Nanobody mutations and their predicted effects on binding a DUF1643 protein

The starting design was a 121-residue nanobody that could not be placed with confidence on its target, a DUF1643 domain-containing protein from Cyanophyceae. All structures and binding outcomes described here were predicted by computation, and none was measured in an assay.

Target sequence, possibly one domain of the protein: MPYKQRLYPWVLVRLLPKMQGVTVAQYRSRSDADGHLCILRRLMPNAQFVVMFNPGLPPEYQQNSR

Starting nanobody: EVQLVESGGGLVQPGRSLTLSCAASGFTVRTGLVTWYRQAPGKQRELVAFILPSLIEYADSVKGRFTISRDNAKNSIYLQMNSLRPEDTALYYCAAYLLKGSSSSDYVQYWGQGTQVTVSS

Here is the predicted structure of the unmutated complex.
């Protein structure tokens, strides 16, 4: 597993059709992730974003199918 | 102190290219949410593009012509503008959104002073 995943366990995920998700950023704290989530929702009101806690997995494996 | 300094603007003919730079200090661009905006005279400020580590988005009017990128070594964000048109004439700003405080959704938005792009025959 990438070492960075253990230091940045909070992930901002863009939800895609068919229950897929793509990690768009990682953060050390939930408050940083929540801050950017709020801004992204304003910048892209028709897109779906969520914040997840997911240490130890590469971003491309962090999909909603878990 | 957080600062953003834009550069690279100028007067160019239609169809030409420019690269704008946004040099950041006081925070790292590596994990930041950084946005380019532009404002033409008499118009509202509009989003051009923004960047996160794994998300890049563009306004429809610039898709395919503009490219945003990140240079972590120089702590800078770039906007490559190709196939410039007169309607791209505007003052271009970069902005960063930084979280202030540990337990709140308190976000501080920092702006540069802007760099002028003029596209004219």
């Amino acid at each position: 597993m990438p070492y960075k995943q253990r230091l940045y366990p909070w992930v901002l995920v863009r939800l895609l059709p068919k229950m897929q998700g793509v990690t768009v950023a990682q953060y050390r704290s939930r408050s940083d992730a929540d801050g950017h989530l709020c801004i992204l929702r304003r910048l892209m009101p028709n897109a779906q974003f969520v914040v997840m806690f997911n240490p130890g997995l590469p971003p491309e494996y962090q999909q909603n199918s878990r | 102190e957080v600062q953003l300094v834009e550069s690279g603007g100028g007067l160019v003919q239609p169809g030409r290219s420019l690269t704008l730079s946004c040099a950041a200090s006081g925070f790292t661009v590596r994990t930041g949410l950084v946005t380019w905006y532009r404002q033409a005279p008499g118009k509202q400020r509009e989003l051009v593009a923004f960047i996160l580590p794994s998300l890049i988005e563009y306004a429809d009017s610039v898709k395919g012509r503009f490219t945003i990128s990140r240079d972590n070594a120089k702590n800078s964000i770039y906007l490559q503008m190709n196939s410039l048109r007169p309607e791209d004439t505007a003052l271009y700003y970069c902005a960063a959104y930084l979280l202030k405080g540990s337990s709140s959704s308190d976000y501080v938005q920092y702006w540069g002073q802007g760099t002028q792009v003029t596209v004219s025959s």

Residues are numbered sequentially along each chain, without an antibody numbering scheme. Each design was made from the best one so far, called the baseline, and compared with it.

1. The first design changed glycine 32 to threonine and leucine 33 to valine in CDR1, and phenylalanine 50 to tyrosine in CDR2. Computed binding went down. Neither nanobody had a reliable placement, so contacts could not explain the loss or assign it to one mutation. The starting design remained the baseline.

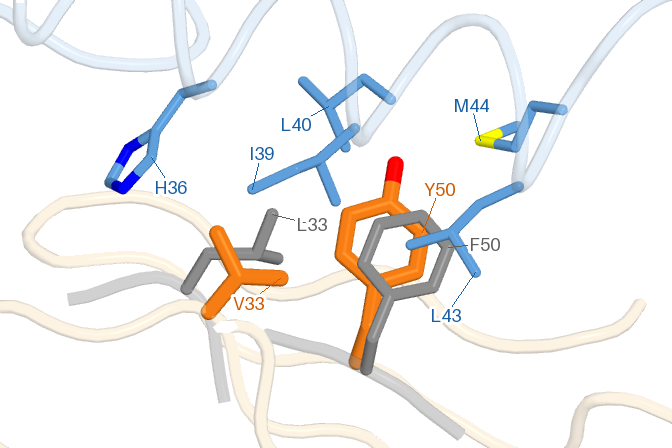
Phenylalanine 50 to tyrosine and leucine 33 to valine, with old side chains gray, new ones orange, and target His36, Ile39, Leu40, Leu43 and Met44 blue. The close-ups each come from a single predicted structure, whose polar contacts are dashed; some don't hold up in repeat predictions, and the text doesn't count them.

2. Glycine 32 to tyrosine and leucine 33 to threonine were combined with tyrosine 97 to valine in CDR3, and predicted affinity fell. The complex was still undefined, leaving no structural explanation, and the mutations were dropped.

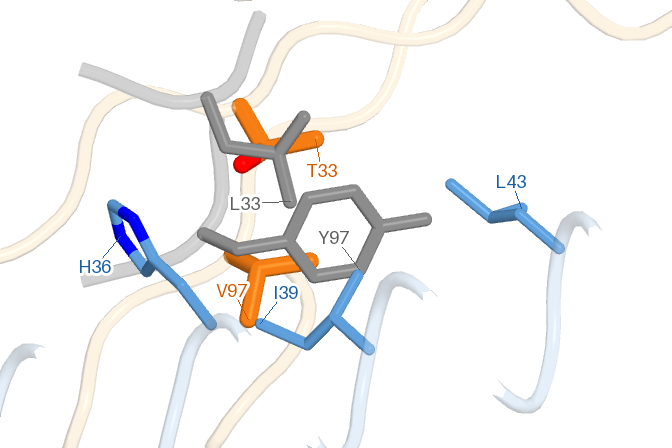
Leucine 33 to threonine and tyrosine 97 to valine, with target His36, Ile39 and Leu43.

3. With leucine 99 to proline alone in CDR3, computed binding went up. The nanobody now took a definite position, with its Pro99 against Asp32 near the start of a target helix. Proline restricts the backbone and may have steadied the loop in this particular sequence, although there were no earlier contacts to compare. This design became the baseline.

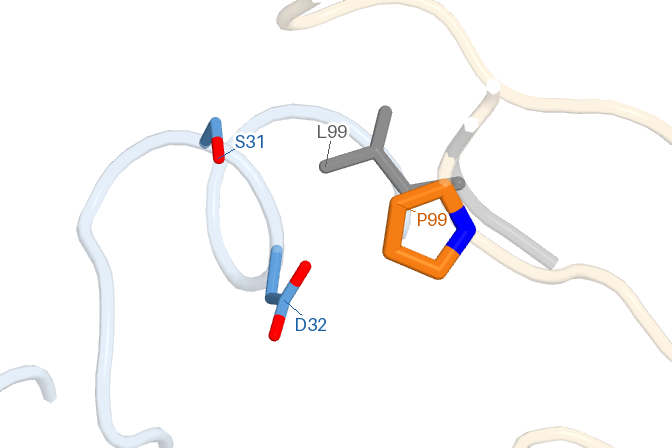
Leucine 99 to proline, beside target Ser31 and Asp32.

4. Mutating arginine 30 to glycine in CDR1 made predicted affinity fall. The arginine had hydrogen-bonded to target Tyr8, despite lying near the like charge of target Lys4, and without it the placement became uncertain. Losing that bond, or loosening the loop, may have outweighed any relief of repulsion. The arginine was kept.

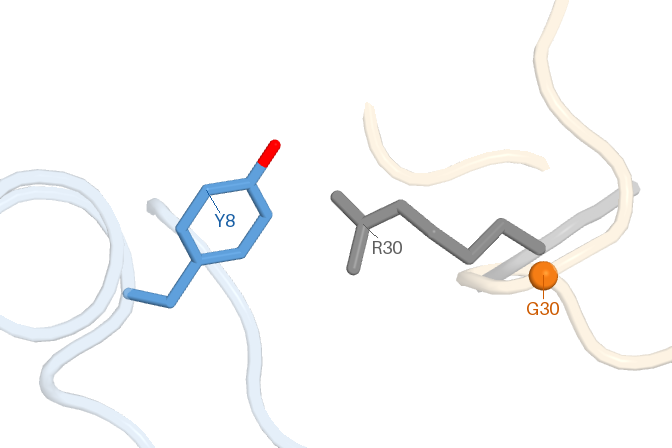
Arginine 30 to glycine, with target Tyr8.

5. Phenylalanine 50 to valine sent computed binding down. In the baseline, this CDR2 ring lay against target Leu40, Leu43 and Met44, a nonpolar patch at the end of the helix. The variant had no dependable placement and was set aside. Valine is also hydrophobic, but was probably too short to cover the patch.

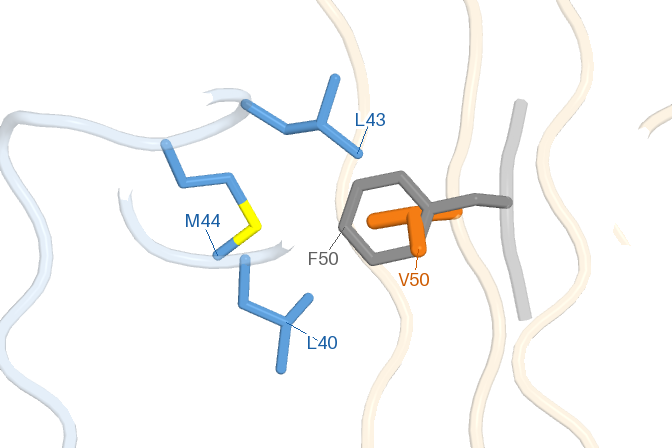
Phenylalanine 50 to valine, with target Leu40, Leu43 and Met44.

6. The next design changed serine 54 to arginine in CDR2, and predicted affinity rose. The serine had rested against Val24 in a target strand, with a hydrogen bond joining their backbones. Arginine preserved both interactions and also reached target Thr23. Its length appeared to supply extra packing, since no salt bridge was seen. The mutation entered the baseline.

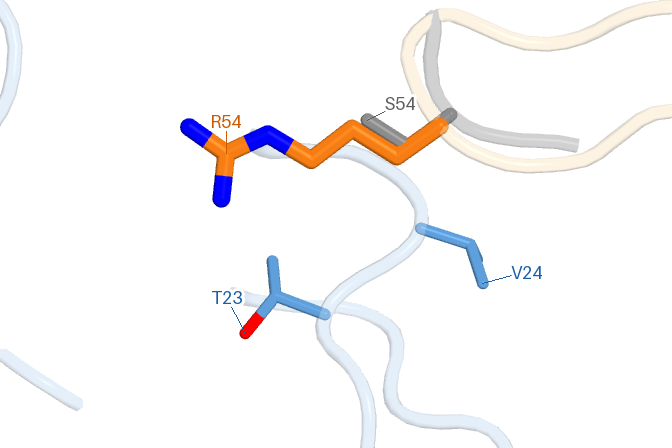
Serine 54 to arginine, beside target Thr23 and Val24.

7. Leucine 52 to glutamine, leucine 55 to isoleucine and serine 105 to arginine were made together. Computed binding went down sharply. The two CDR2 leucines had met nonpolar target residues, the first Leu40 and the second Val24 and Phe49, while the CDR3 serine had only grazed target Ser31 and Gly35. No well-defined complex remained. Added polarity, altered branching or a bulky charge could each have been responsible, and none of the mutations was retained.

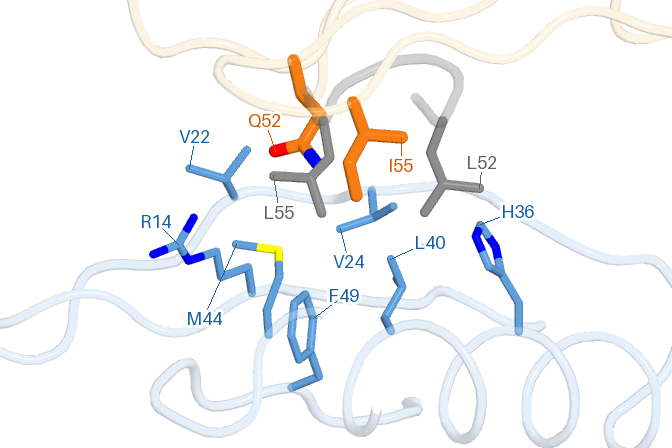
Leucine 55 to isoleucine and leucine 52 to glutamine, among target residues including Val24, Leu40 and Phe49.

8. When leucine 33 to valine was joined by proline 53 to glycine and serine 105 to proline, predicted affinity rose. Binder Val33 kept the contacts with target His36 and Ile39 but no longer reached Leu40. Gly53 only brushed target Val24, Ala25 and Gln63, where proline had packed against Ala25, and Pro105 made slight contact with target Ser31. Elsewhere, binder Leu52 gained target His36 and binder Leu55 gained target Leu40, while binder Arg54 left target Thr23 and binder Tyr97 lost a backbone hydrogen bond to target His36. Smaller residues may have let CDR2 settle against the helix, but no mutation was tested alone. All three were carried forward.

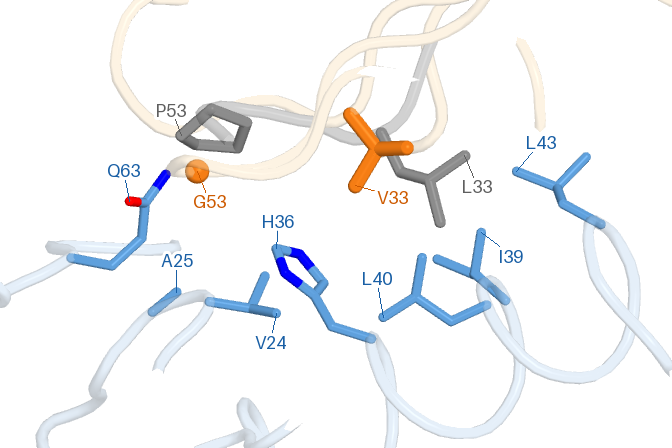
Leucine 33 to valine and proline 53 to glycine, with target residues including Val24, Ala25, His36 and Ile39.

9. Glutamate 57 to glycine, in CDR2, caused a steep fall in predicted affinity. The glutamate had formed a salt bridge with Arg14 on a target strand and leaned against target Met44, whereas glycine made no lasting contact. The charge pair was probably an important anchor, although lost packing and added flexibility could also have contributed. The baseline kept its glutamate.

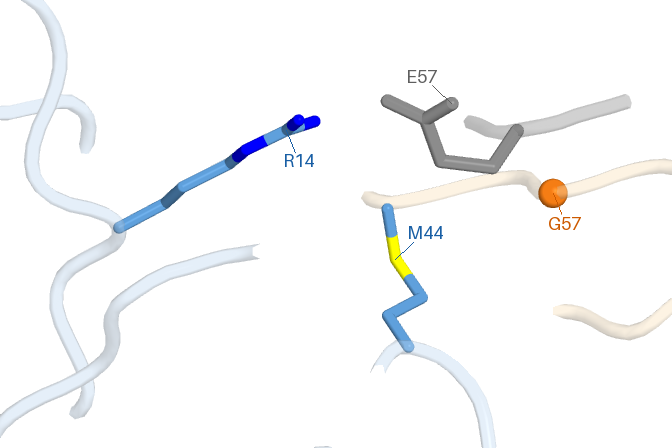
Glutamate 57 to glycine, with target Arg14 and Met44.

10. In CDR3, tyrosine 97 to valine was paired with proline 99 to tyrosine. Computed binding went far down, and the baseline stood. Binder Tyr97 had covered Ile39 and Leu43 on the target helix, while Pro99 had only skimmed target Arg66. The variant could not be placed reliably. Removing a broad ring from a nonpolar surface was a plausible cause, but so was adding one at position 99.

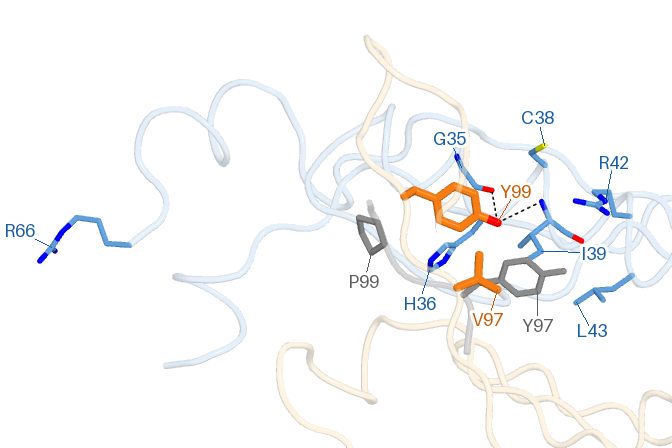
Proline 99 to tyrosine and tyrosine 97 to valine, with target residues including Ile39, Leu43 and Arg66.

11. Valine 33 to tryptophan accompanied proline 99 to tyrosine in the following design, and predicted affinity fell markedly. The valine had fitted against target His36 and Ile39, whereas the variant had no settled position and was discarded. Tryptophan may have crowded the helix. However, this design shared Tyr99 with the previous one, so the tyrosine could have contributed to both losses.

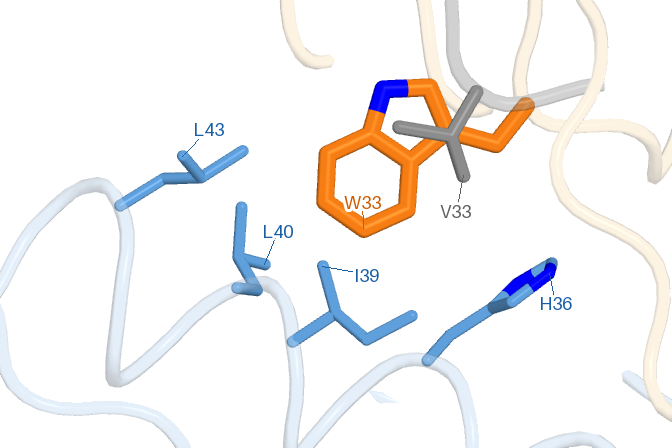
Valine 33 to tryptophan, with target His36, Ile39, Leu40 and Leu43.

12. Two reversions, valine 33 to leucine and glycine 53 to proline, came with arginine 54 to glycine. Computed binding went down. Binder Leu33 still met target His36 and Ile39, and Pro53 regained target Ala25. Gly54 kept the backbone bond to target Val24 but lacked the arginine's packing against target Tyr61 and its hydrogen bond to the backbone of target Glu60. Binder Leu52, Leu55 and Tyr107 also lost packing against the target helix, which new contacts, including hydrogen bonds to target His36 and Asp32, apparently did not offset. The missing arginine and the reversions could not be separated as causes, and the baseline was retained.

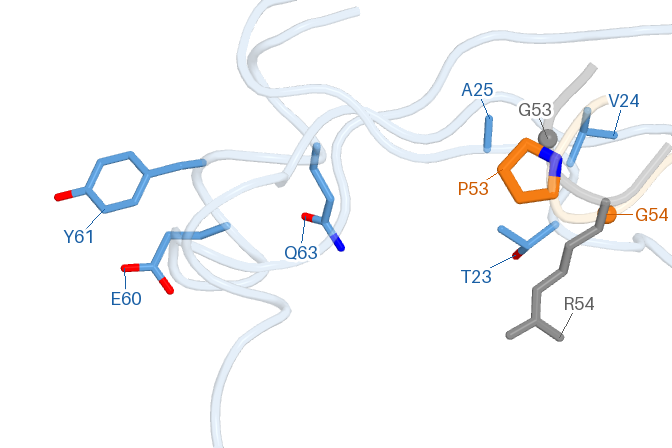
Arginine 54 to glycine and glycine 53 to proline, with target residues including Val24, Ala25, Glu60 and Tyr61.

13. Serine 103 to glycine in CDR3 left predicted affinity essentially unchanged. The serine had no persistent partner, and glycine only grazed target Ser31, suggesting that this side chain contributed little. The mutation was not adopted.

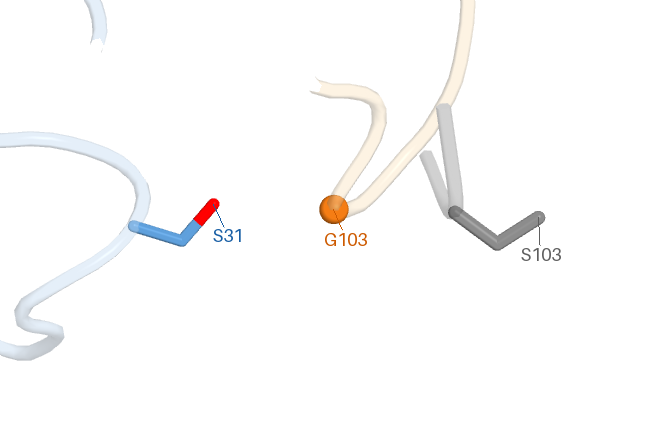
Serine 103 to glycine near target Ser31, with the old binder laid onto the new pose.

14. With proline 99 to leucine and glutamine 109 to valine, both in CDR3, computed binding went up. Where proline had scarcely reached target Arg66, leucine packed against target Asp32, Gly35, His36 and Arg66, and made a backbone hydrogen bond to that arginine. Binder Thr31 and Gly101 also gained contacts with target Arg66, and binder Pro105 met target Asp34. The losses were binder Arg54's backbone bond to target Val24 and the packing of binder Leu55 and Tyr107 against target Phe49 and Gly35, respectively. Neither residue at position 109 engaged the target steadily. The restored leucine may have fitted better after the intervening mutations, but an indirect effect of the valine could not be excluded. Both joined the baseline.

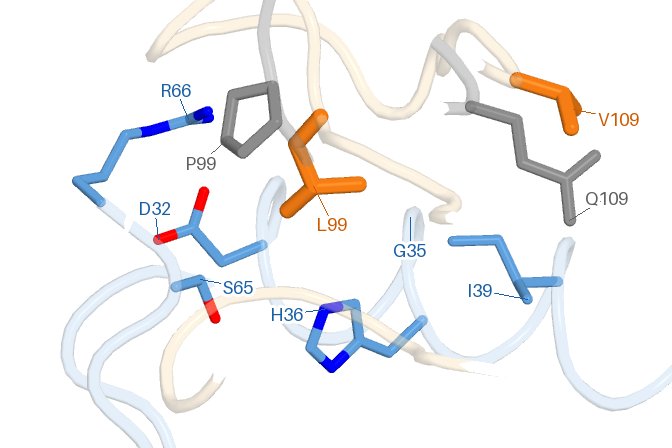
Proline 99 to leucine and glutamine 109 to valine, with target residues including Asp32, Gly35, His36 and Arg66.

15. Leucine 52 to asparagine and proline 105 to asparagine brought a large fall in predicted affinity. The leucine had lain against target His36 and Leu40, and the proline against target Asp34. With both replaced, the complex became uncertain, and the design was dropped. As in design 7, a polar amide at position 52 accompanied a severe loss, which suggested a preference for a nonpolar side chain, though neither design isolated it.

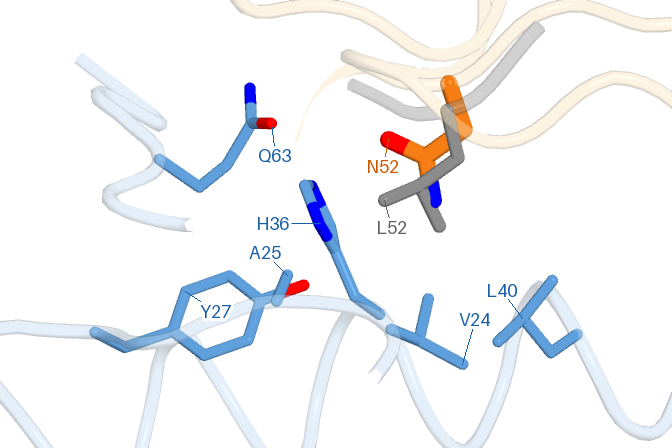
Leucine 52 to asparagine near target Val24, His36 and Leu40, with the variant laid onto the earlier design's pose.

16. After the single CDR1 mutation of glycine 32 to asparagine, predicted affinity rose. Glycine had made no stable contact, and asparagine touched target His36 only lightly. In CDR2, however, Leu52 gained packing against target Val24, Arg54 recovered its backbone bond to that residue, and Leu55 returned to target Phe49. Meanwhile, binder Arg30 lost a backbone hydrogen bond to target Gln63, and binder Thr31 left target Ser65 and Arg66. The benefit therefore seemed indirect, perhaps through better seating of CDR2 on the target strands. This became the baseline.

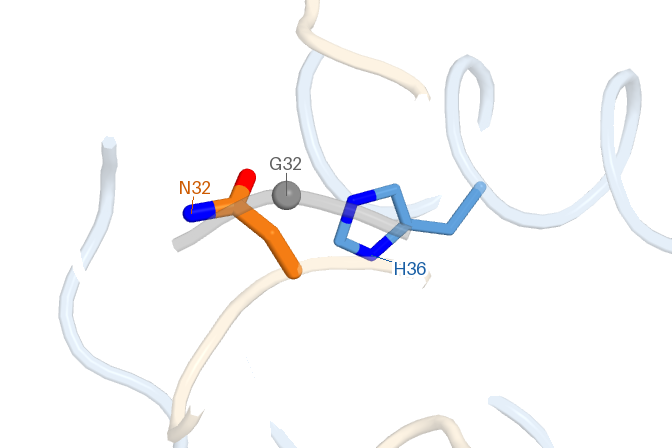
Glycine 32 to asparagine, beside target His36.

17. Glycine 101 to leucine was introduced in CDR3, and computed binding stayed about level. The glycine's backbone hydrogen bond to target Arg66 disappeared, and leucine found no steady partner. That bond, at the very end of the modelled target chain, apparently mattered little. The baseline was kept.

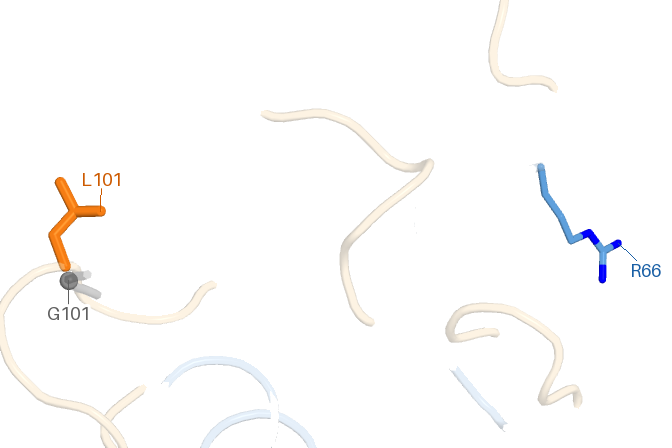
Glycine 101 to leucine, with target Arg66.

Design 16 was the best overall, with a confidently modelled interface and a predicted affinity far above that of the start. It carried glycine 32 to asparagine, leucine 33 to valine, proline 53 to glycine, serine 54 to arginine, serine 105 to proline and glutamine 109 to valine. Position 99 had returned to its original leucine.

Final nanobody: EVQLVESGGGLVQPGRSLTLSCAASGFTVRTNVVTWYRQAPGKQRELVAFILGRLIEYADSVKGRFTISRDNAKNSIYLQMNSLRPEDTALYYCAAYLLKGSSSPDYVVYWGQGTQVTVSS

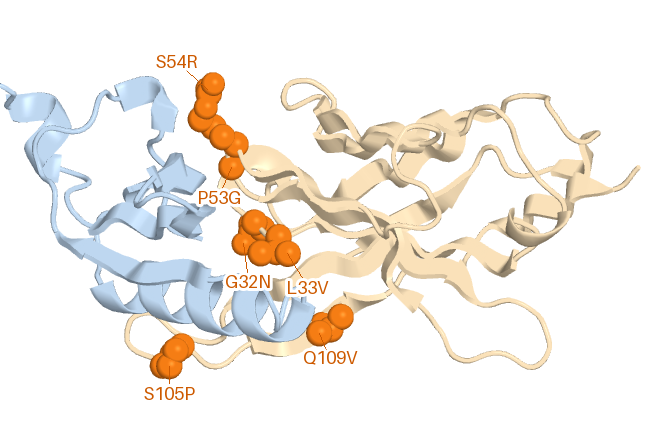
The whole final complex, with the target pale blue, the binder pale orange and the side chains that differ from the start as orange spheres.

Against this target, the predictions favored nonpolar coverage of the helix running from Ser31 to Leu43 and of the neighboring strands. The binder's aromatic Phe50 and Tyr97 together covered target Ile39, Leu40, Leu43 and Met44, while its Leu52 and Leu55 bridged target Leu40 and Val24. A compact Val33, with Leu99, Pro105 and Tyr107, extended the binder's packing along the helix, although the preference at position 99 seemed to depend on the surrounding sequence.

Around that core, the predictions favored glutamate at binder position 57 to pair with target Arg14, the long arginine at 54 with its backbone bonded to target Val24, and asparagine over glycine at 32. They argued against reducing binder Glu57 or Arg30 to glycine, or Phe50 to valine. With less certainty, because the mutations came in groups, they also disfavored polar amides at binder position 52, valine at 97 and bulky aromatic side chains at 33 or 99.